# Nanobody variants against a DUF3892 domain-containing protein

Target, the DUF3892 domain-containing protein of Tenacibaculum maritimum: MATYGISGAWEDATGAITHYTLHLIINHQIRKASIETKADVIQLVNNPKNTVNTLTWDYSSCNWKYGKTVHTVTRNNDTYLRSGPNNQQTDNLKHLIHYLI

Starting nanobody, numbered sequentially along the chain: QWQLVESGGGLVQAGGSLRLSCTASGFTVSRGAMGWYRQTAGNEREWVAAIFPDGYTLYADSVKGRFTISRDNAKNTVYLQMNSLKPEDTAVYYCAAIAPREDEDSEFHEYWGQGTPVTVSS

Predicted starting complex, target first:
């Protein structure tokens, strides 16, 4: 059972996400940082032993805050990572840091 | 102390080849998203190529089929093999990275090299 945070993403020229920045969280402390493929992160999210949240930078405290729980959505044979309990149907984690490569 | 050091630039005739190298110290290239950018005078830096920890590569359309990015983890070095060079490839080439400093680092850092000039004569 492990807790992870997603803080950022890379997009290709078509706007498709290729990789995420991922953080291992232990005892409510953000620990290891790694760059993981979208496919590997989907596997982490789909594993019921894991908890995955977004991490949002809080400028007032100069620290990361836990954001929304991340889940998968499959549409037109593509699988996406989405956050929020609900109805943010158009955002594929838009509030994350988006690296330009 | 982190550092990216580019080398391999120079003067080459159109149609020729060069291999740029970018050696990192202070962090492990295989844990980073590594990339090459280029800049001509009076213009913004243009992304050229990237390689990710899993080995996935991306290229700008202007260089696809001519340039190849690769990585040697044992030497902590990223390469840009530039073939079929054109005068429009003339630029200062920069190595860049987004990476953690070490295995226990909880943050990502942005690193840039100083640049290596490439001139392609017609």
């Amino acid at each position: 059972m492990a807790t992870y945070g997603i803080s950022g993403a890379w997009e290709d020229a078509t706007g498709a996400i290729t990789h995420y920045t991922l953080h291992l969280i232990i005892n409510h402390q953000i620990r290891k940082a790694s760059i993981e493929t979208k496919a590997d992160v989907i596997q982490l999210v789909n594993n019921p032993k894991n908890t995955v949240n977004t991490l949002t930078w809080d400028y007032s405290s100069c620290n990361w805050k836990y954001g929304k729980t991340v889940h998968t959505v499959t549409r037109n044979n593509d699988t996406y990572l989405r956050s929020g309990p609900n109805n943010q149907q158009t955002d594929n984690l838009k509030h994350l840091i988006h690296y330009l490569i | 102390q982190w550092q990216l050091v580019e080398s391999g630039g120079g003067l080459v005739q159109a149609g020729g080849s060069l291999r740029l190298s970018c050696t990192a110290s202070g962090f492990t290239v295989s844990r980073g998203a590594m990339g090459w950018y280029r800049q001509t005078a009076g213009n913004e830096r243009e992304w050229v190529a990237a390689i990710f920890p899993d080995g996935y590569t991306l290229y700008a359309d202007s260089v696809k089929g001519r340039f190849t990015i690769s990585r040697d983890n044992a030497k902590n070095t990223v390469y840009l093999q530039m073939n079929s060079l054109k005068p429009e490839d003339t630029a200062v080439y920069y190595c860049a990275a987004i990476a953690p400093r070490e295995d226990e680092d909880s943050e990502f850092h942005e690193y840039w090299g100083q640049g290596t000039p490439v001139t392609v004569s017609s």

All structures and outcomes were computed predictions, and none was measured in an experiment.

## 1. A50→L, F52→N, I98→F and F108→M

Carrying A50→L, F52→N, I98→F and F108→M, the binder was predicted to bind far worse than the starting design, the initial reference. In CDR2, A50 had grazed target I101 and F52 had rested on target W10 and H19. In CDR3, I98 had met target W10 and Y99, while F108 had covered target T21, H23, A33, S34 and I35. The variant could not be placed reliably, and no single replacement could be blamed.

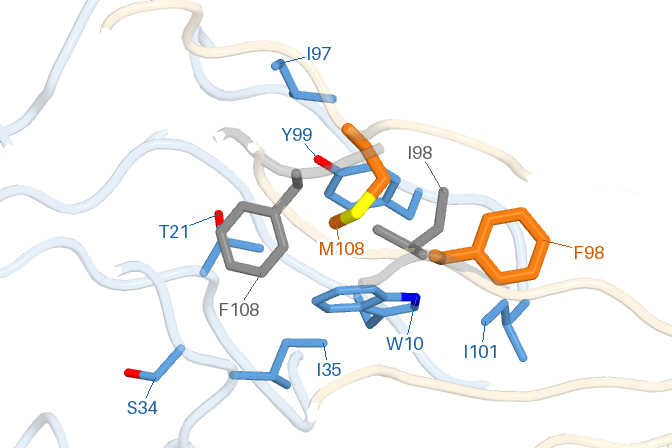
F108→M and I98→F, laid onto the reference pose near target W10, T21, I35 and Y99, with old side chains gray, new ones orange and target residues blue. The close-ups each come from a single predicted structure, whose polar contacts are dashed; the discussion ignores those that don't recur across predictions.

## 2. L58→R

As a result of L58→R in CDR2, predicted affinity rose. The leucine had lain against target D12 and I101, whereas the arginine kept only D12. A positive side chain plausibly suited this acidic loop residue better, although no salt bridge was seen. This variant became the reference.

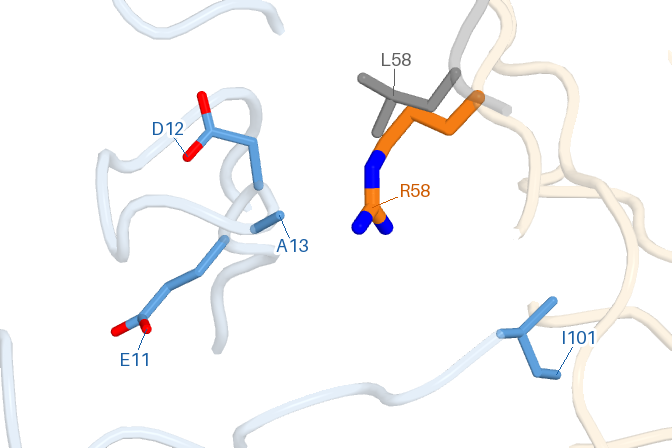
L58→R beside target E11, D12, A13 and I101.

## 3. I98→W

The modelled complex bearing I98→W was likely much looser than that of the reference. Tryptophan kept the isoleucine's contacts with target W10 and Y99 and added I101. However, binder Y37, S106 and F108 lost their packing against target I101, R31 and H23, respectively, and binder R31 approached the similarly charged target K32. The large ring may have displaced its neighbours, and it was not kept.

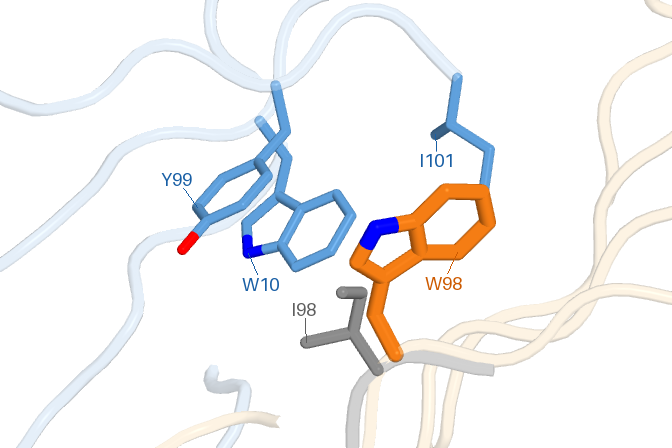
I98→W with target W10, Y99 and I101.

## 4. F52→Y, R58→G, A97→T and I98→Y

The combination of F52→Y, R58→G, A97→T and I98→Y was a large predicted regression from the reference. It added hydroxyl groups at both positions touching target W10 and removed the side chain lying against target D12. Binder A97, in CDR3, had made no consistent contact. Without a dependable model of the complex, the cause remained unresolved.

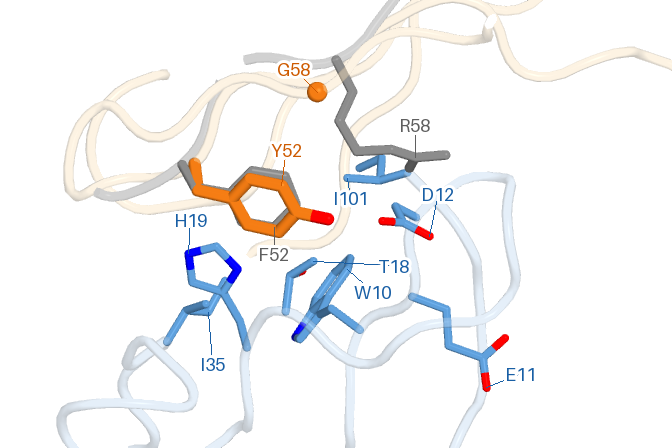
F52→Y and R58→G near target W10, D12, H19 and I101.

## 5. I98→L

Binding after I98→L was predicted to be weaker than with the reference. Both isomers sat against target W10 and Y99, so the contacts did not explain the loss. The different branching of leucine may have fitted these rings less well.

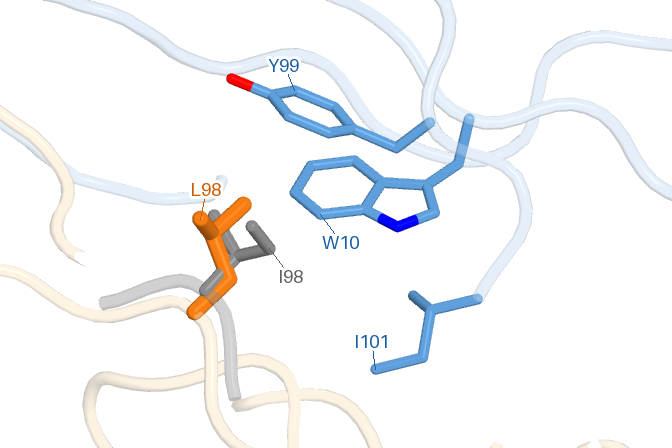
I98→L facing target W10, Y99 and I101.

## 6. E110→M

The E110→M variant was compared with the reference, and its computed binding was judged worse. The CDR3 glutamate had no stable target partner. Methionine only brushed target I101, while binder R58 came away from target D12, suggesting that a marginal contact had cost a more useful one.

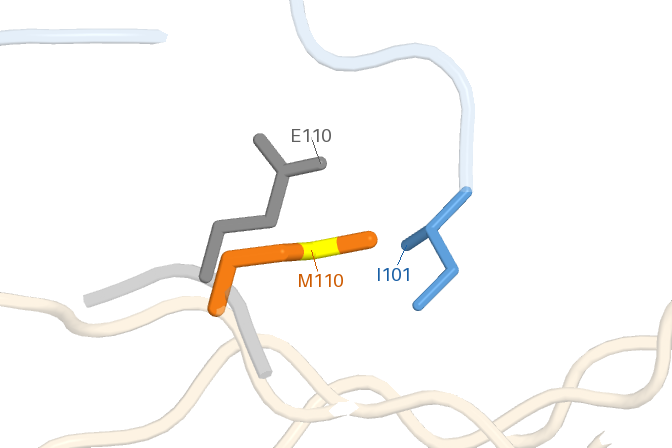
E110→M near target I101.

## 7. E107→M

Carrying E107→M, the binder was expected to bind much like the reference. The CDR3 glutamate had only skimmed target A33 and W64, whereas methionine settled against target W57 and W64. A flexible, nonpolar side chain generally suits tryptophan rings, but this packing brought no clear benefit, and the reference stood.

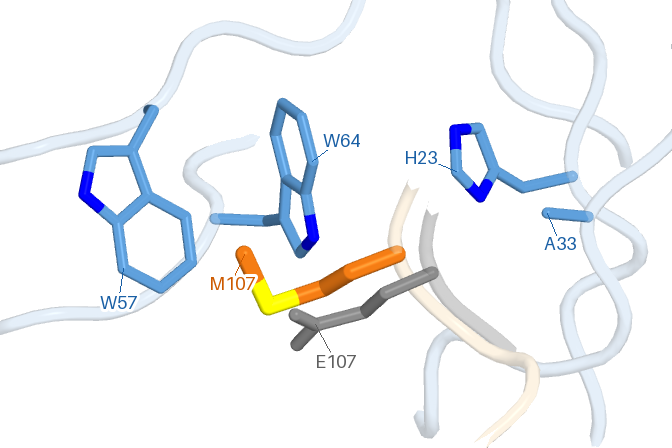
E107→M with target H23, A33, W57 and W64.

## 8. E104→D

With E104→D, predicted affinity was neither clearly gained nor lost. The replacement shortened a CDR3 side chain while preserving its charge. Neither residue engaged the target consistently, and the reference was retained.

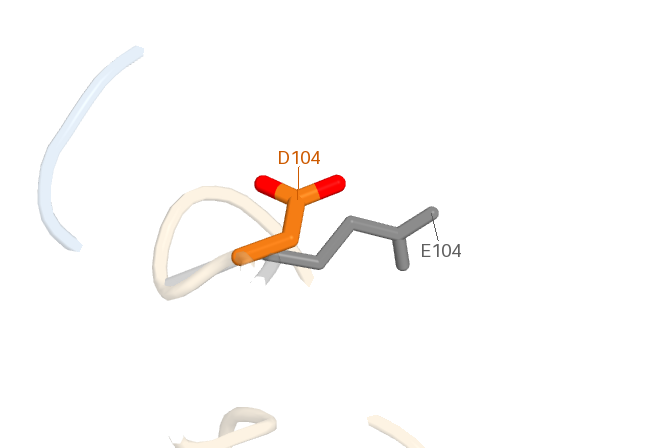
E104→D, with no target residue near enough to draw.

## 9. R31→Y, I98→W, E107→M and F108→L

The complex bearing R31→Y, I98→W, E107→M and F108→L was predicted to be tighter than that of the reference. In CDR1, tyrosine gave up the arginine's hydrogen bond to the target A33 backbone and only grazed target I35. Binder W98 again reached target I101, and M107 met target W57 and W64. Binder L108 kept target T21, A33 and I35 but exchanged H23 and S34 for W10 and Y99.

Elsewhere, binder F52 gained target I35 and binder R58 hydrogen-bonded to the target I101 backbone, while binder D105 and S106 lost backbone hydrogen bonds. Since I98→W alone had fared badly, the smaller residue at 108 may have made room for it, although no variant isolated that pairing. All four replacements entered the reference.

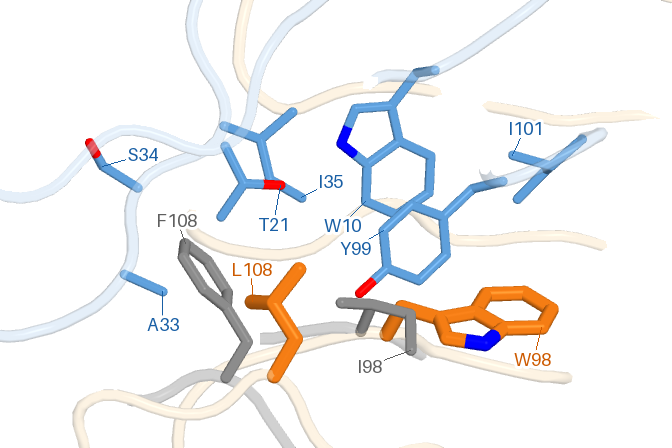
F108→L and I98→W among target W10, T21, I35, Y99 and I101.

## 10. M34→V

M34→V in CDR1 made essentially no change to predicted binding. Both side chains made only glancing contact with target I101. The backbone of binder S106 regained its hydrogen bond to target H23, while binder L108 left target Y99. These shifts may have offset each other, and the replacement was not kept.

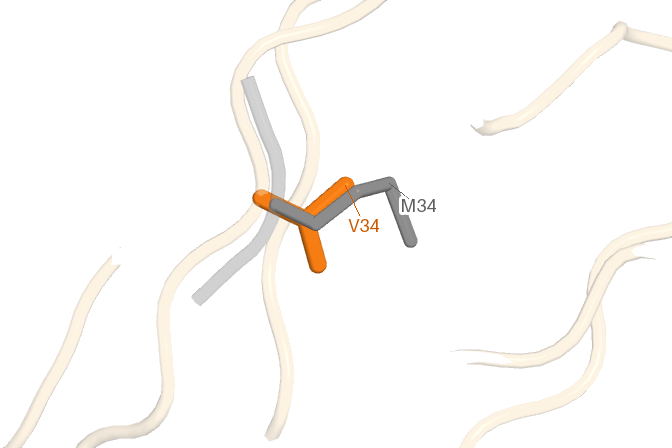
M34→V, with no target residue within drawing range.

## 11. A33→V, E102→S, E104→D and S106→E

Modelled binding after A33→V, E102→S, E104→D and S106→E was about the same as with the reference. In CDR1, valine kept the alanine's contact with target W10 and added I35. In CDR3, positions 102 and 104 lost faint contacts with target K32. Binder residue 106 stayed against target I30 but traded a hydrogen bond with target W64 for one from its backbone to target H23. The contacts appeared redistributed without net benefit, and the reference stood.

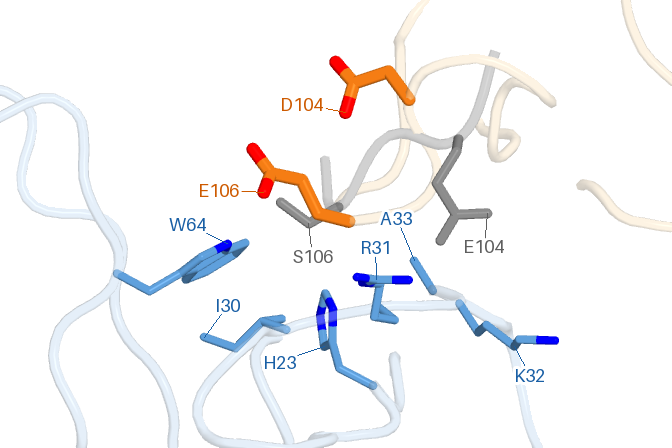
S106→E and E104→D near target H23, I30, K32 and W64.

## 12. L108→K

Set against the reference, the L108→K variant was judged far worse in predicted binding. Leucine had occupied a largely nonpolar patch formed by target W10, T21, A33, I35 and Y99, and lysine held none of these contacts. Binder W47, R58 and W98 also lost interactions with target I101. The cost of burying a charge probably kept lysine out of the patch.

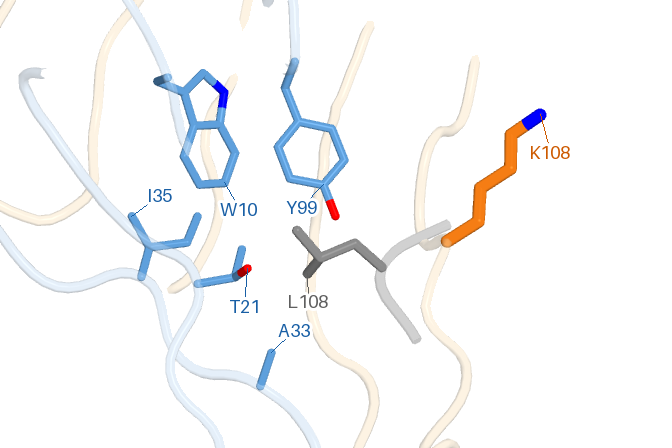
L108→K with target W10, T21, A33, I35 and Y99.

## 13. P53→F

Carrying P53→F, the binder was predicted to bind far worse than the reference. The CDR2 proline had rested on target I35, and the variant yielded no trustworthy binding arrangement. Phenylalanine may have been too bulky, or the loop may have depended on proline's restricted backbone.

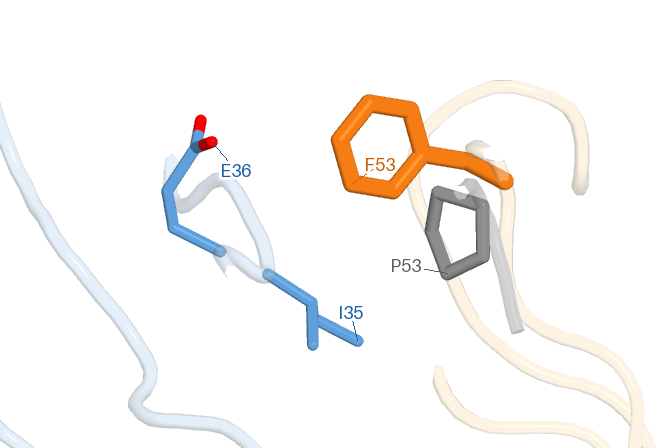
P53→F beside target I35 and E36.

## 14. E104→D

As a result of E104→D, now made on the reference from trial 9, computed affinity increased. The glutamate had brushed target K32, and the aspartate had no lasting target contact. Neighbouring binder D105, however, gained packing and a salt bridge with target R31, plus a backbone-to-backbone hydrogen bond with target K32. Binder P100 and R101 released target K32, and binder S106 left target I30.

The benefit therefore seemed indirect, arising from a repositioned CDR3. It also appeared to depend on context, as trials 8 and 11 had included the same replacement without gain. This variant became the reference.

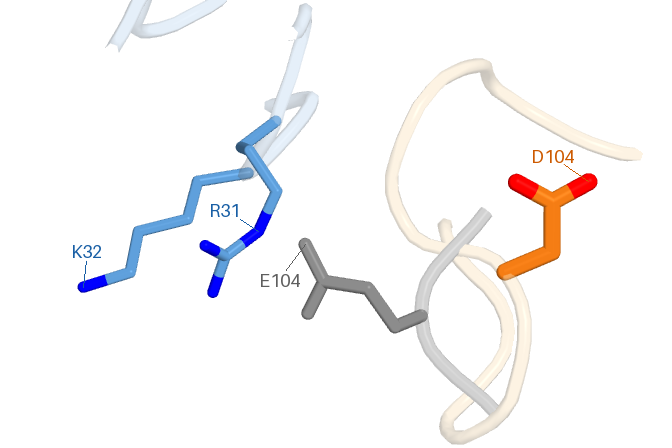
E104→D near target R31 and K32.

## 15. Y31→F, F52→M, D105→I and L108→I

The complex bearing Y31→F, F52→M, D105→I and L108→I was expected to be much looser than that of the reference. Binder I105 lacked the aspartate's salt bridge to target R31 and its hydrogen bonds to target K32, and binder M52 no longer reached target I35. Binder F31 still grazed that residue, while I108 kept the leucine's partners and added target Y99. The lost polar contacts were a plausible cause, but their effect was not isolated.

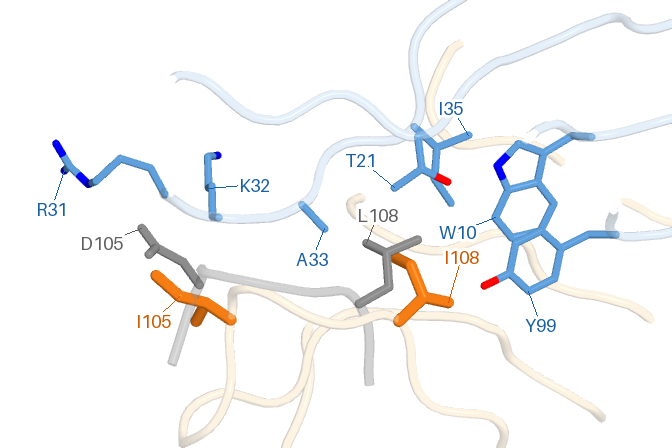
L108→I and D105→I with target W10, R31, K32, I35 and Y99.

## 16. A33→L

Binding after binder A33→L was predicted to be weaker than with the reference. Both side chains touched target W10, but binder A50 and W98 lost their packing against target I101. Valine had been tolerated alongside other replacements in trial 11, so leucine may have exceeded the available space.

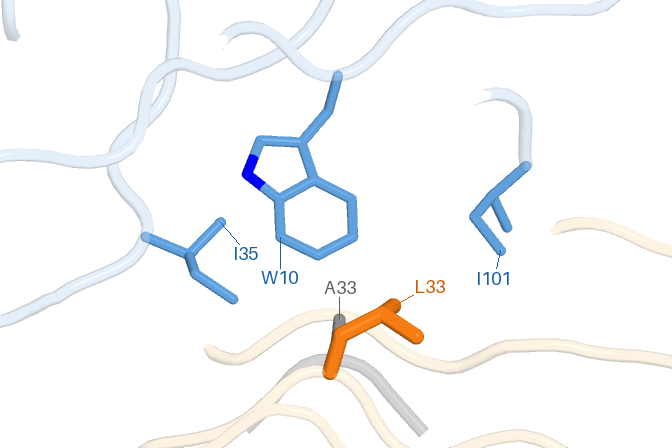
Binder A33→L beside target W10, I35 and I101.

## The best design and what the target favored

The variant from trial 14 ranked best overall, with a confidently modelled interface and predicted binding far better than that of the starting design. It carried R31→Y, L58→R, I98→W, E104→D, E107→M and F108→L.

Final sequence: QWQLVESGGGLVQAGGSLRLSCTASGFTVSYGAMGWYRQTAGNEREWVAAIFPDGYTRYADSVKGRFTISRDNAKNTVYLQMNSLKPEDTAVYYCAAWAPREDDDSMLHEYWGQGTPVTVSS

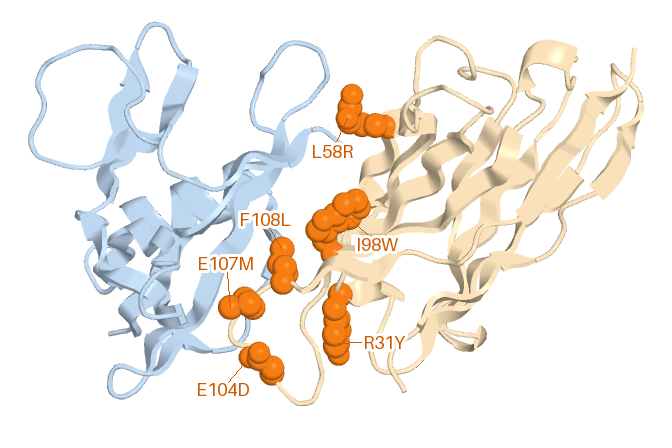
The whole final complex, with the target pale blue, the binder pale orange and side chains that differ from the start as orange spheres.

The predictions favored a nonpolar core around target W10, I35, Y99 and I101. On the binder, this meant a small residue at 33, phenylalanine at 52, proline at 53, and tryptophan at 98 accompanied by leucine at 108, with W47 and A50 supporting target I101. Around that core they favored complementary charges, with binder R58 against target D12 and binder D105 paired with target R31, apparently helped by aspartate at 104. Binder D54 and Y56 engaged target H19 but were never varied, while M107 covered target W57 and W64 without improving predicted binding on its own.

The predictions argued against lysine at binder position 108, phenylalanine at 53, leucine at 33 or 98, and methionine at 110. They also disfavored tryptophan at 98 introduced alone, suggesting that bulk in this core had to be balanced among neighbouring side chains.